# A nanobody interface with ribosomal RNA large subunit methyltransferase H

The target is ribosomal RNA large subunit methyltransferase H: MRLIMTAVGRRLPDWVNQGVATYAGRFGGGVTLELTEVEAPRRGRNVDIAGIVRTEGKLLLQAVPRGSHLVALDERGTQHDSDSAAARLEAWMADGRDVALLIGGADGLAGEVFDAAQECWSLSALTLAHPLVRVVLAEQLYRAHSILRGLPYHRSARRSGP

The starting nanobody, numbered sequentially along its chain, is: QVQLVESGGGLVQAGGSLRLSCAASRYTSSDNTMAWFRRAPGKEREFVAAINWKGGSTYYADSVKGRFTISRDHAKNTVSLQMNSLRPEDTAVYYCAIYDGNLLTNSPDFYSYWGQGTRVTVSA

All structures and binding effects described here come from computation rather than measurement.

## CDR3 against the target's helix and strand

The first variant carries L103N. The binder's L103, in CDR3, rests against A24 on a target helix and E34 and L35 on a target strand. Against the starting design, which serves as the parent sequence, L103N likely loses on binding by a wide margin. The variant cannot be placed reliably on the target. Asparagine is close to leucine in size but polar, which suggests that this spot needs a hydrophobic side chain.

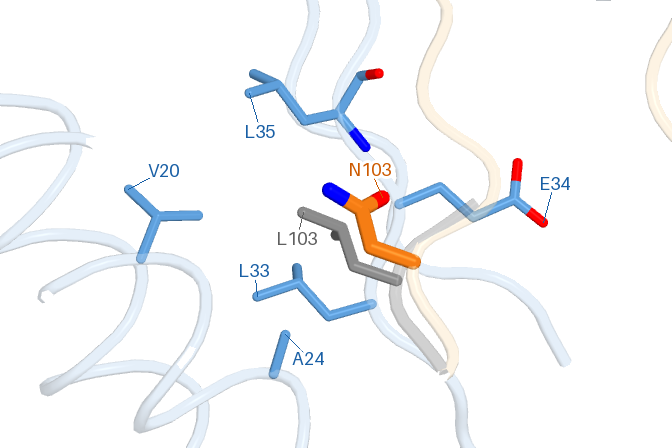
L103N is overlaid on the parent's pose, with the old side chain in gray, the new one in orange, and target V20, A24, L33, E34 and L35 in blue. Each close-up shows one of several predicted models, with close polar atoms joined by dashes; a bond that most other predictions lack is treated as absent in the text.

N102H changes the neighboring binder residue, which only grazes target A24 and G25. Following this substitution, the modelled complex shows impaired binding. H102 hydrogen bonds to the backbone of A24 and lies against G25. These added contacts do not explain the decline, and they show that touching more of the target need not improve a design.

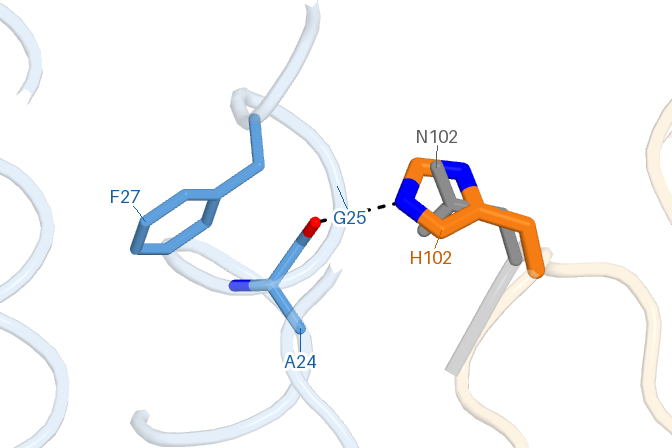
N102H is shown beside target A24, G25 and F27.

N106R replaces a binder asparagine that sits against target T36 and hydrogen bonds to the backbone of E37. It is predicted to leave the nanobody a much weaker binder. No dependable binding geometry emerges. A long, charged arginine probably cannot reproduce the close approach of a short amide to the target backbone.

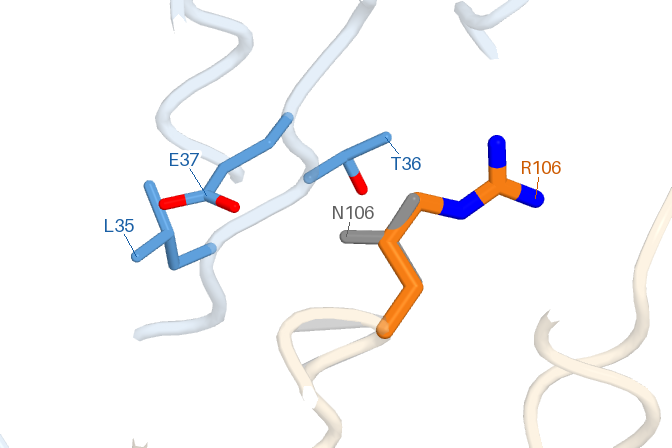
N106R is overlaid on the parent's pose near target L35, T36 and E37.

N106Y puts an aromatic ring in place of the same amide, with its contacts to target T36 and E37. The predicted call is that it greatly reduces binding. Again the arrangement of the complex is uncertain. Tyrosine is neutral, so charge alone cannot account for both losses, and bulk or the missing amide is a more plausible common cause.

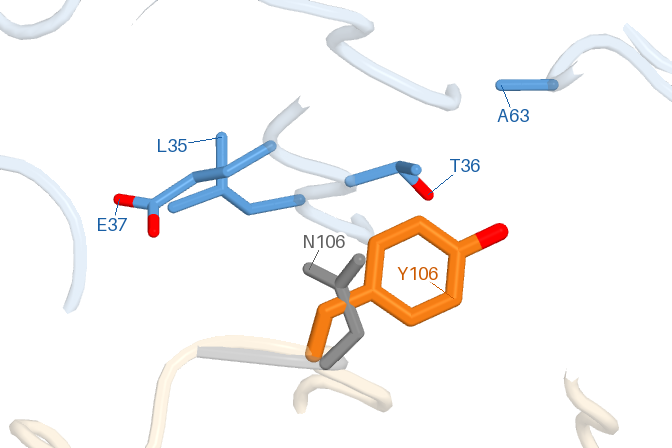
N106Y is overlaid on the parent's pose near target L35, T36, E37 and A63.

## CDR2 beside the strand

Y59R alters a CDR2 tyrosine that hydrogen bonds to target T36. The model suggests that it leaves affinity for the target higher than before. R59 keeps a hydrogen bond to T36, adds one to the backbone of L35, and forms a salt bridge with E34. Pairing a flexible cation with this acidic residue probably supplies the gain, even though binder K65 now lies near another positive charge, target R2. The Y59R variant becomes the parent sequence.

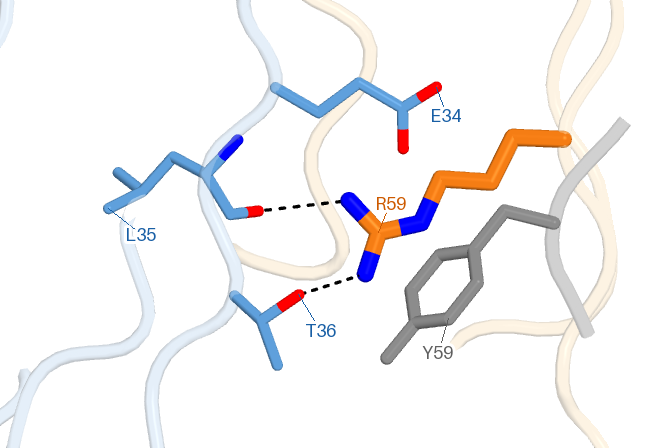
Y59R is shown with target E34, L35 and T36.

## Along the CDR3 loop

L103W enlarges the binder leucine that touches target A24, E34 and L35. The computed outcome for binding is a steep decline. The variant has no well-defined position on the target. Taken with L103N, this suggests that being hydrophobic is not enough, and that the side chain must also fit the space between helix and strand.

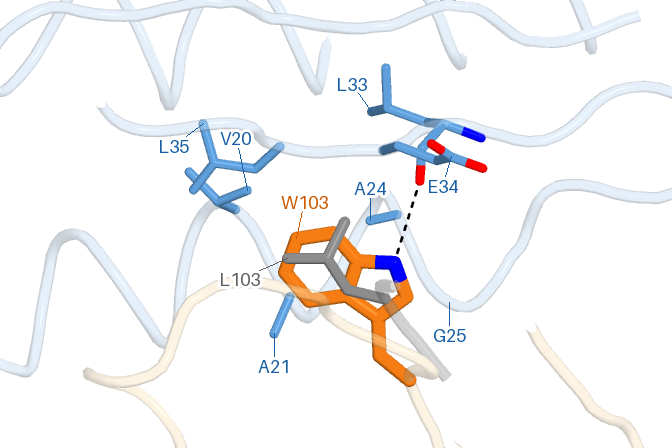
L103W is shown among target V20, A21, A24, G25, L33, E34 and L35.

N106E introduces an acid where the binder's asparagine meets target T36 and the backbone of E37. Against the parent sequence, it likely loses heavily on binding. The model finds no reliable way to dock it. Glutamate cannot donate a side-chain hydrogen bond and may be repelled by E37. Since positive and neutral replacements also fare badly, loss of the asparagine's particular fit is the simpler inference.

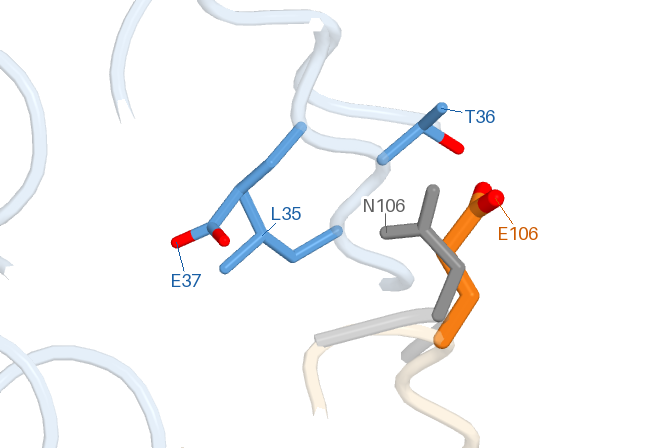
N106E is overlaid on the parent's pose beside target L35, T36 and E37.

P108V replaces a binder proline that only brushes R10 in a target loop. Following the substitution, the complex is predicted to show impaired binding. V108 makes no consistent contact with the target. With so little contact to lose, the cause may lie within the binder, where proline restricts the backbone and could help hold CDR3 in shape.

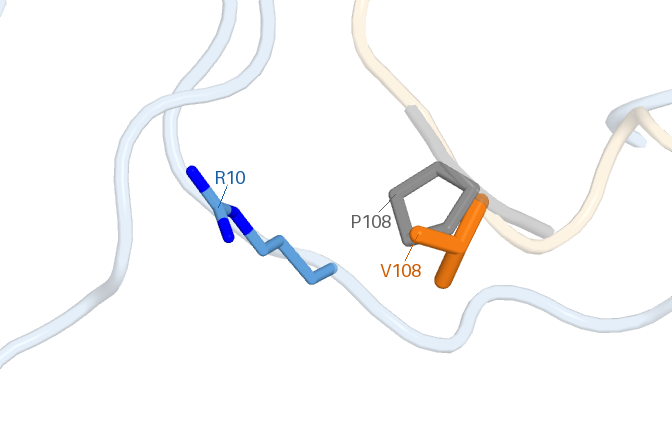
P108V is shown near target R10.

P108W puts a much larger side chain at that point of light contact with target R10. It is expected to leave the nanobody a far weaker binder. No trustworthy bound structure results. Like valine, tryptophan gives up proline's backbone constraint, and its bulk may also crowd the target loop.

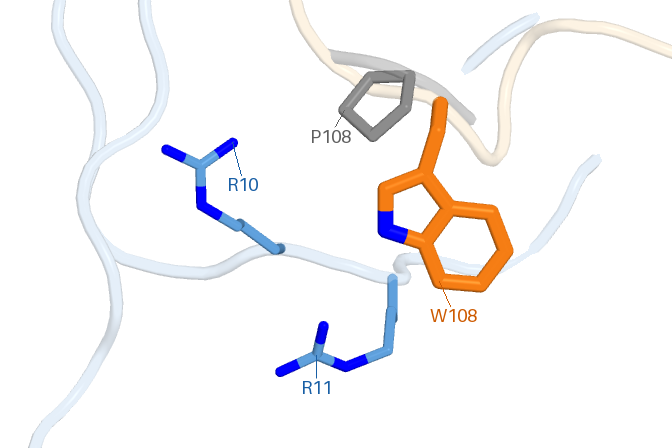
P108W is shown near target R10 and R11.

N102R changes a binder asparagine that, in the current parent sequence, hydrogen bonds to the backbone of target G25. The prediction is that it sharply reduces binding. The nanobody adopts a different pose, in which R102 hydrogen bonds to the backbone of target E75, lies against R76, and pairs with R76 backbone to backbone. These contacts belong to another arrangement and should not be read as additions to the original interface. Both histidine and arginine are larger than asparagine, so room beside the helix may be limited.

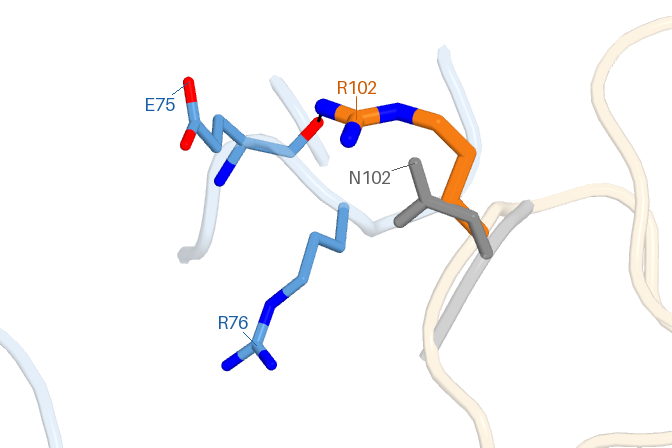
N102R is shown with target E75 and R76, with the parent binder overlaid on the variant's pose.

## The strand from E34 to T36

R59N shortens and neutralizes the binder arginine that forms a salt bridge with target E34 and hydrogen bonds to T36 and the L35 backbone. The model suggests that affinity ends up lower than before. N59 retains only a glancing contact with T36. Binder K65 is no longer close to target R2, but that relief apparently does not compensate. The result supports a need for reach and positive charge at position 59.

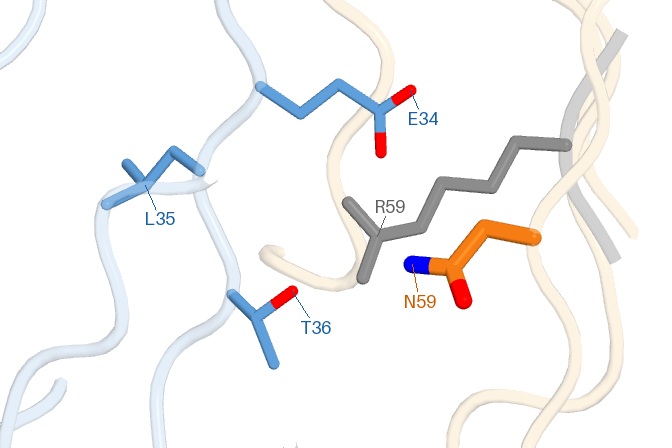
R59N is shown with target E34, L35 and T36.

T105Y replaces a CDR3 threonine that both nestles against target L35 and hydrogen bonds to its backbone. The predicted outcome for binding is a large decline. The complex is too uncertain for new contacts to be assigned. Both residues carry a hydroxyl, but tyrosine holds it at the far end of a ring, probably too far out to preserve the close fit to the strand.

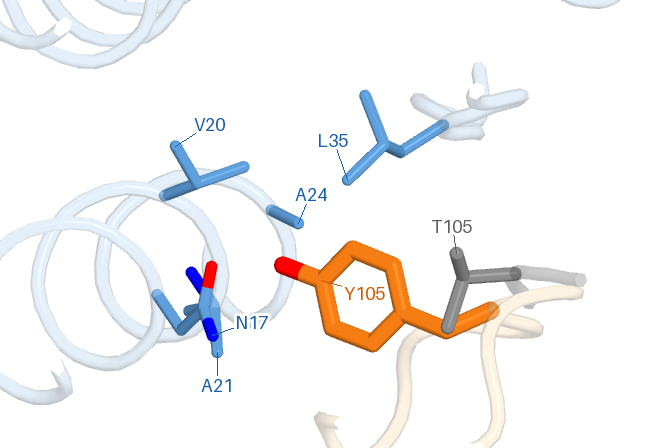
T105Y is overlaid on the parent's pose among target N17, V20, A21, A24 and L35.

R59K exchanges one cation for another where the binder's arginine engages target E34, T36 and the L35 backbone. Against the parent sequence, it likely wins on binding. K59 keeps the salt bridge with E34 and the hydrogen bond to T36, while the bond to L35 disappears and so seems dispensable. The contacts do not explain lysine's advantage over arginine, but the shared salt bridge plausibly explains why both are favored over tyrosine and asparagine. K59 is carried forward in the parent sequence.

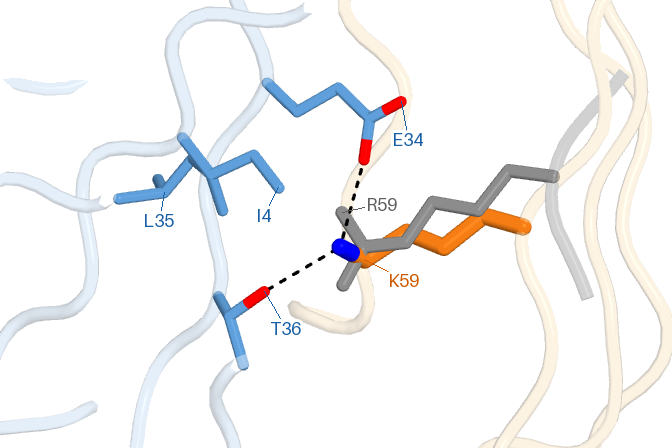
R59K is shown with target I4, E34, L35 and T36.

## Side-chain packing in CDR3

L104F alters a binder leucine that leans on target E34 and makes a backbone-to-backbone hydrogen bond with L35. Following L104F, the computed complex shows impaired binding. F104 preserves both interactions, but contacts shift elsewhere. Binder K59 loses its hydrogen bond to target T36 and comes near the positive charge of target R2, and binder L103 loses contact with target L35. In exchange, binder E44 gains a salt bridge with target R11, and binder D109 is no longer close to the like charge of target E37. The larger ring may unsettle its neighbors enough to outweigh these benefits.

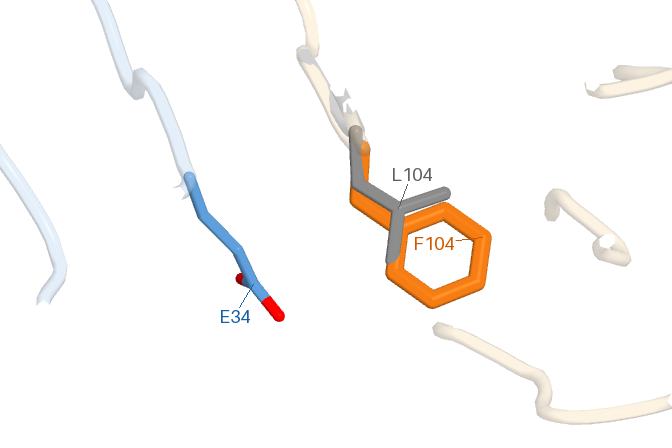
L104F is shown against target E34.

F110L trims a binder phenylalanine that spans N17 and A21 on the target helix and L35 on the strand. It is predicted to leave the nanobody a weaker binder. L110 touches only N17. Leucine is still hydrophobic, but it seems to lack the reach and broad surface needed to bridge helix and strand.

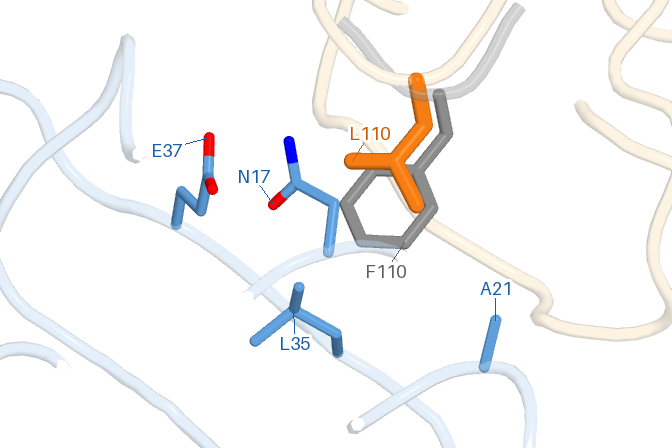
F110L is shown with target N17, A21, L35 and E37.

N106T places another small polar residue where the binder's asparagine contacts target T36 and bonds to the backbone of E37. The computed verdict is that it greatly reduces binding. The variant settles into no convincing pose. Threonine is neither bulky nor charged, so the explanation that best fits all the replacements here is a need for the shape and hydrogen-bonding geometry of asparagine itself.

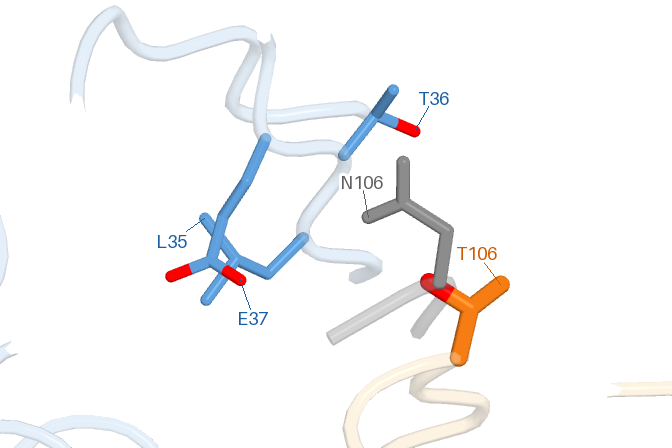
N106T is shown beside target L35, T36 and E37.

L103I swaps in an isomer of the binder leucine, which in the current parent sequence touches target V20, A24, L33, E34 and L35. The model suggests that it leaves affinity lower than before. I103 keeps A24, E34 and L35 but no longer reaches V20 or L33. Branching closer to the backbone probably fills this patch less well. The penalty is milder than for asparagine or tryptophan, consistent with a site sensitive to polarity, size and shape.

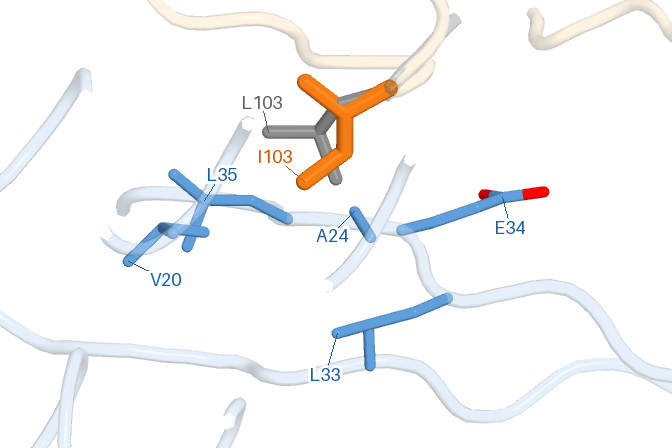
L103I is shown among target V20, A24, L33, E34 and L35.

## The interface as a whole

The best design differs from the start only by Y59K, reached by way of arginine. It is predicted to bind far better than the starting nanobody, and its interface is modelled with confidence.

Its sequence is: QVQLVESGGGLVQAGGSLRLSCAASRYTSSDNTMAWFRRAPGKEREFVAAINWKGGSTKYADSVKGRFTISRDHAKNTVSLQMNSLRPEDTAVYYCAIYDGNLLTNSPDFYSYWGQGTRVTVSA

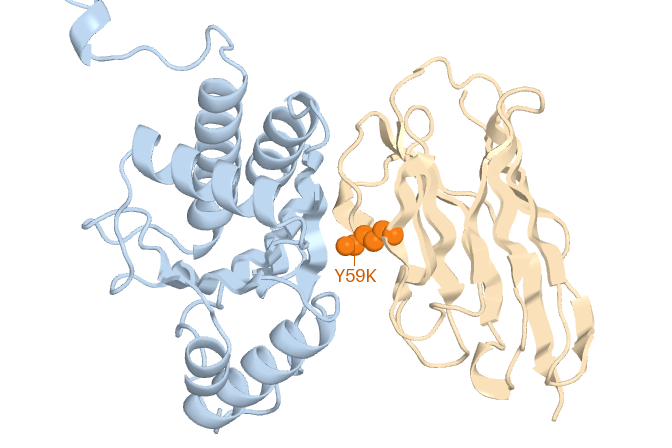
The final complex is shown with the target in pale blue, the binder in pale orange, and the side chain introduced by Y59K as orange spheres.

The predictions favor a binder that lays CDR3 along the target strand from L33 to E37. Binder L104 and T105 hydrogen bond to the backbone of target L35, while binder N106 bonds to the backbone of target E37. Asparagine is strongly preferred at 106 over every alternative tried, as is compact threonine over tyrosine at 105, and leucine is preferred to phenylalanine at 104. Binder S107 also bonds to target E37, and binder E44 and D109 engage target R10 and R11, respectively, but no variant tests their importance.

Between the target's strand and helix, the predictions favor well-fitted hydrophobic side chains from the binder: leucine at 103 and phenylalanine at 110. From CDR2, they favor a long, positive side chain at 59 that reaches target E34 and T36, with lysine the best of those tried. They argue against replacing the binder's P108, enlarging N102, forcing large rings into CDR3, or assuming that a conservative substitution in this closely fitted loop is harmless.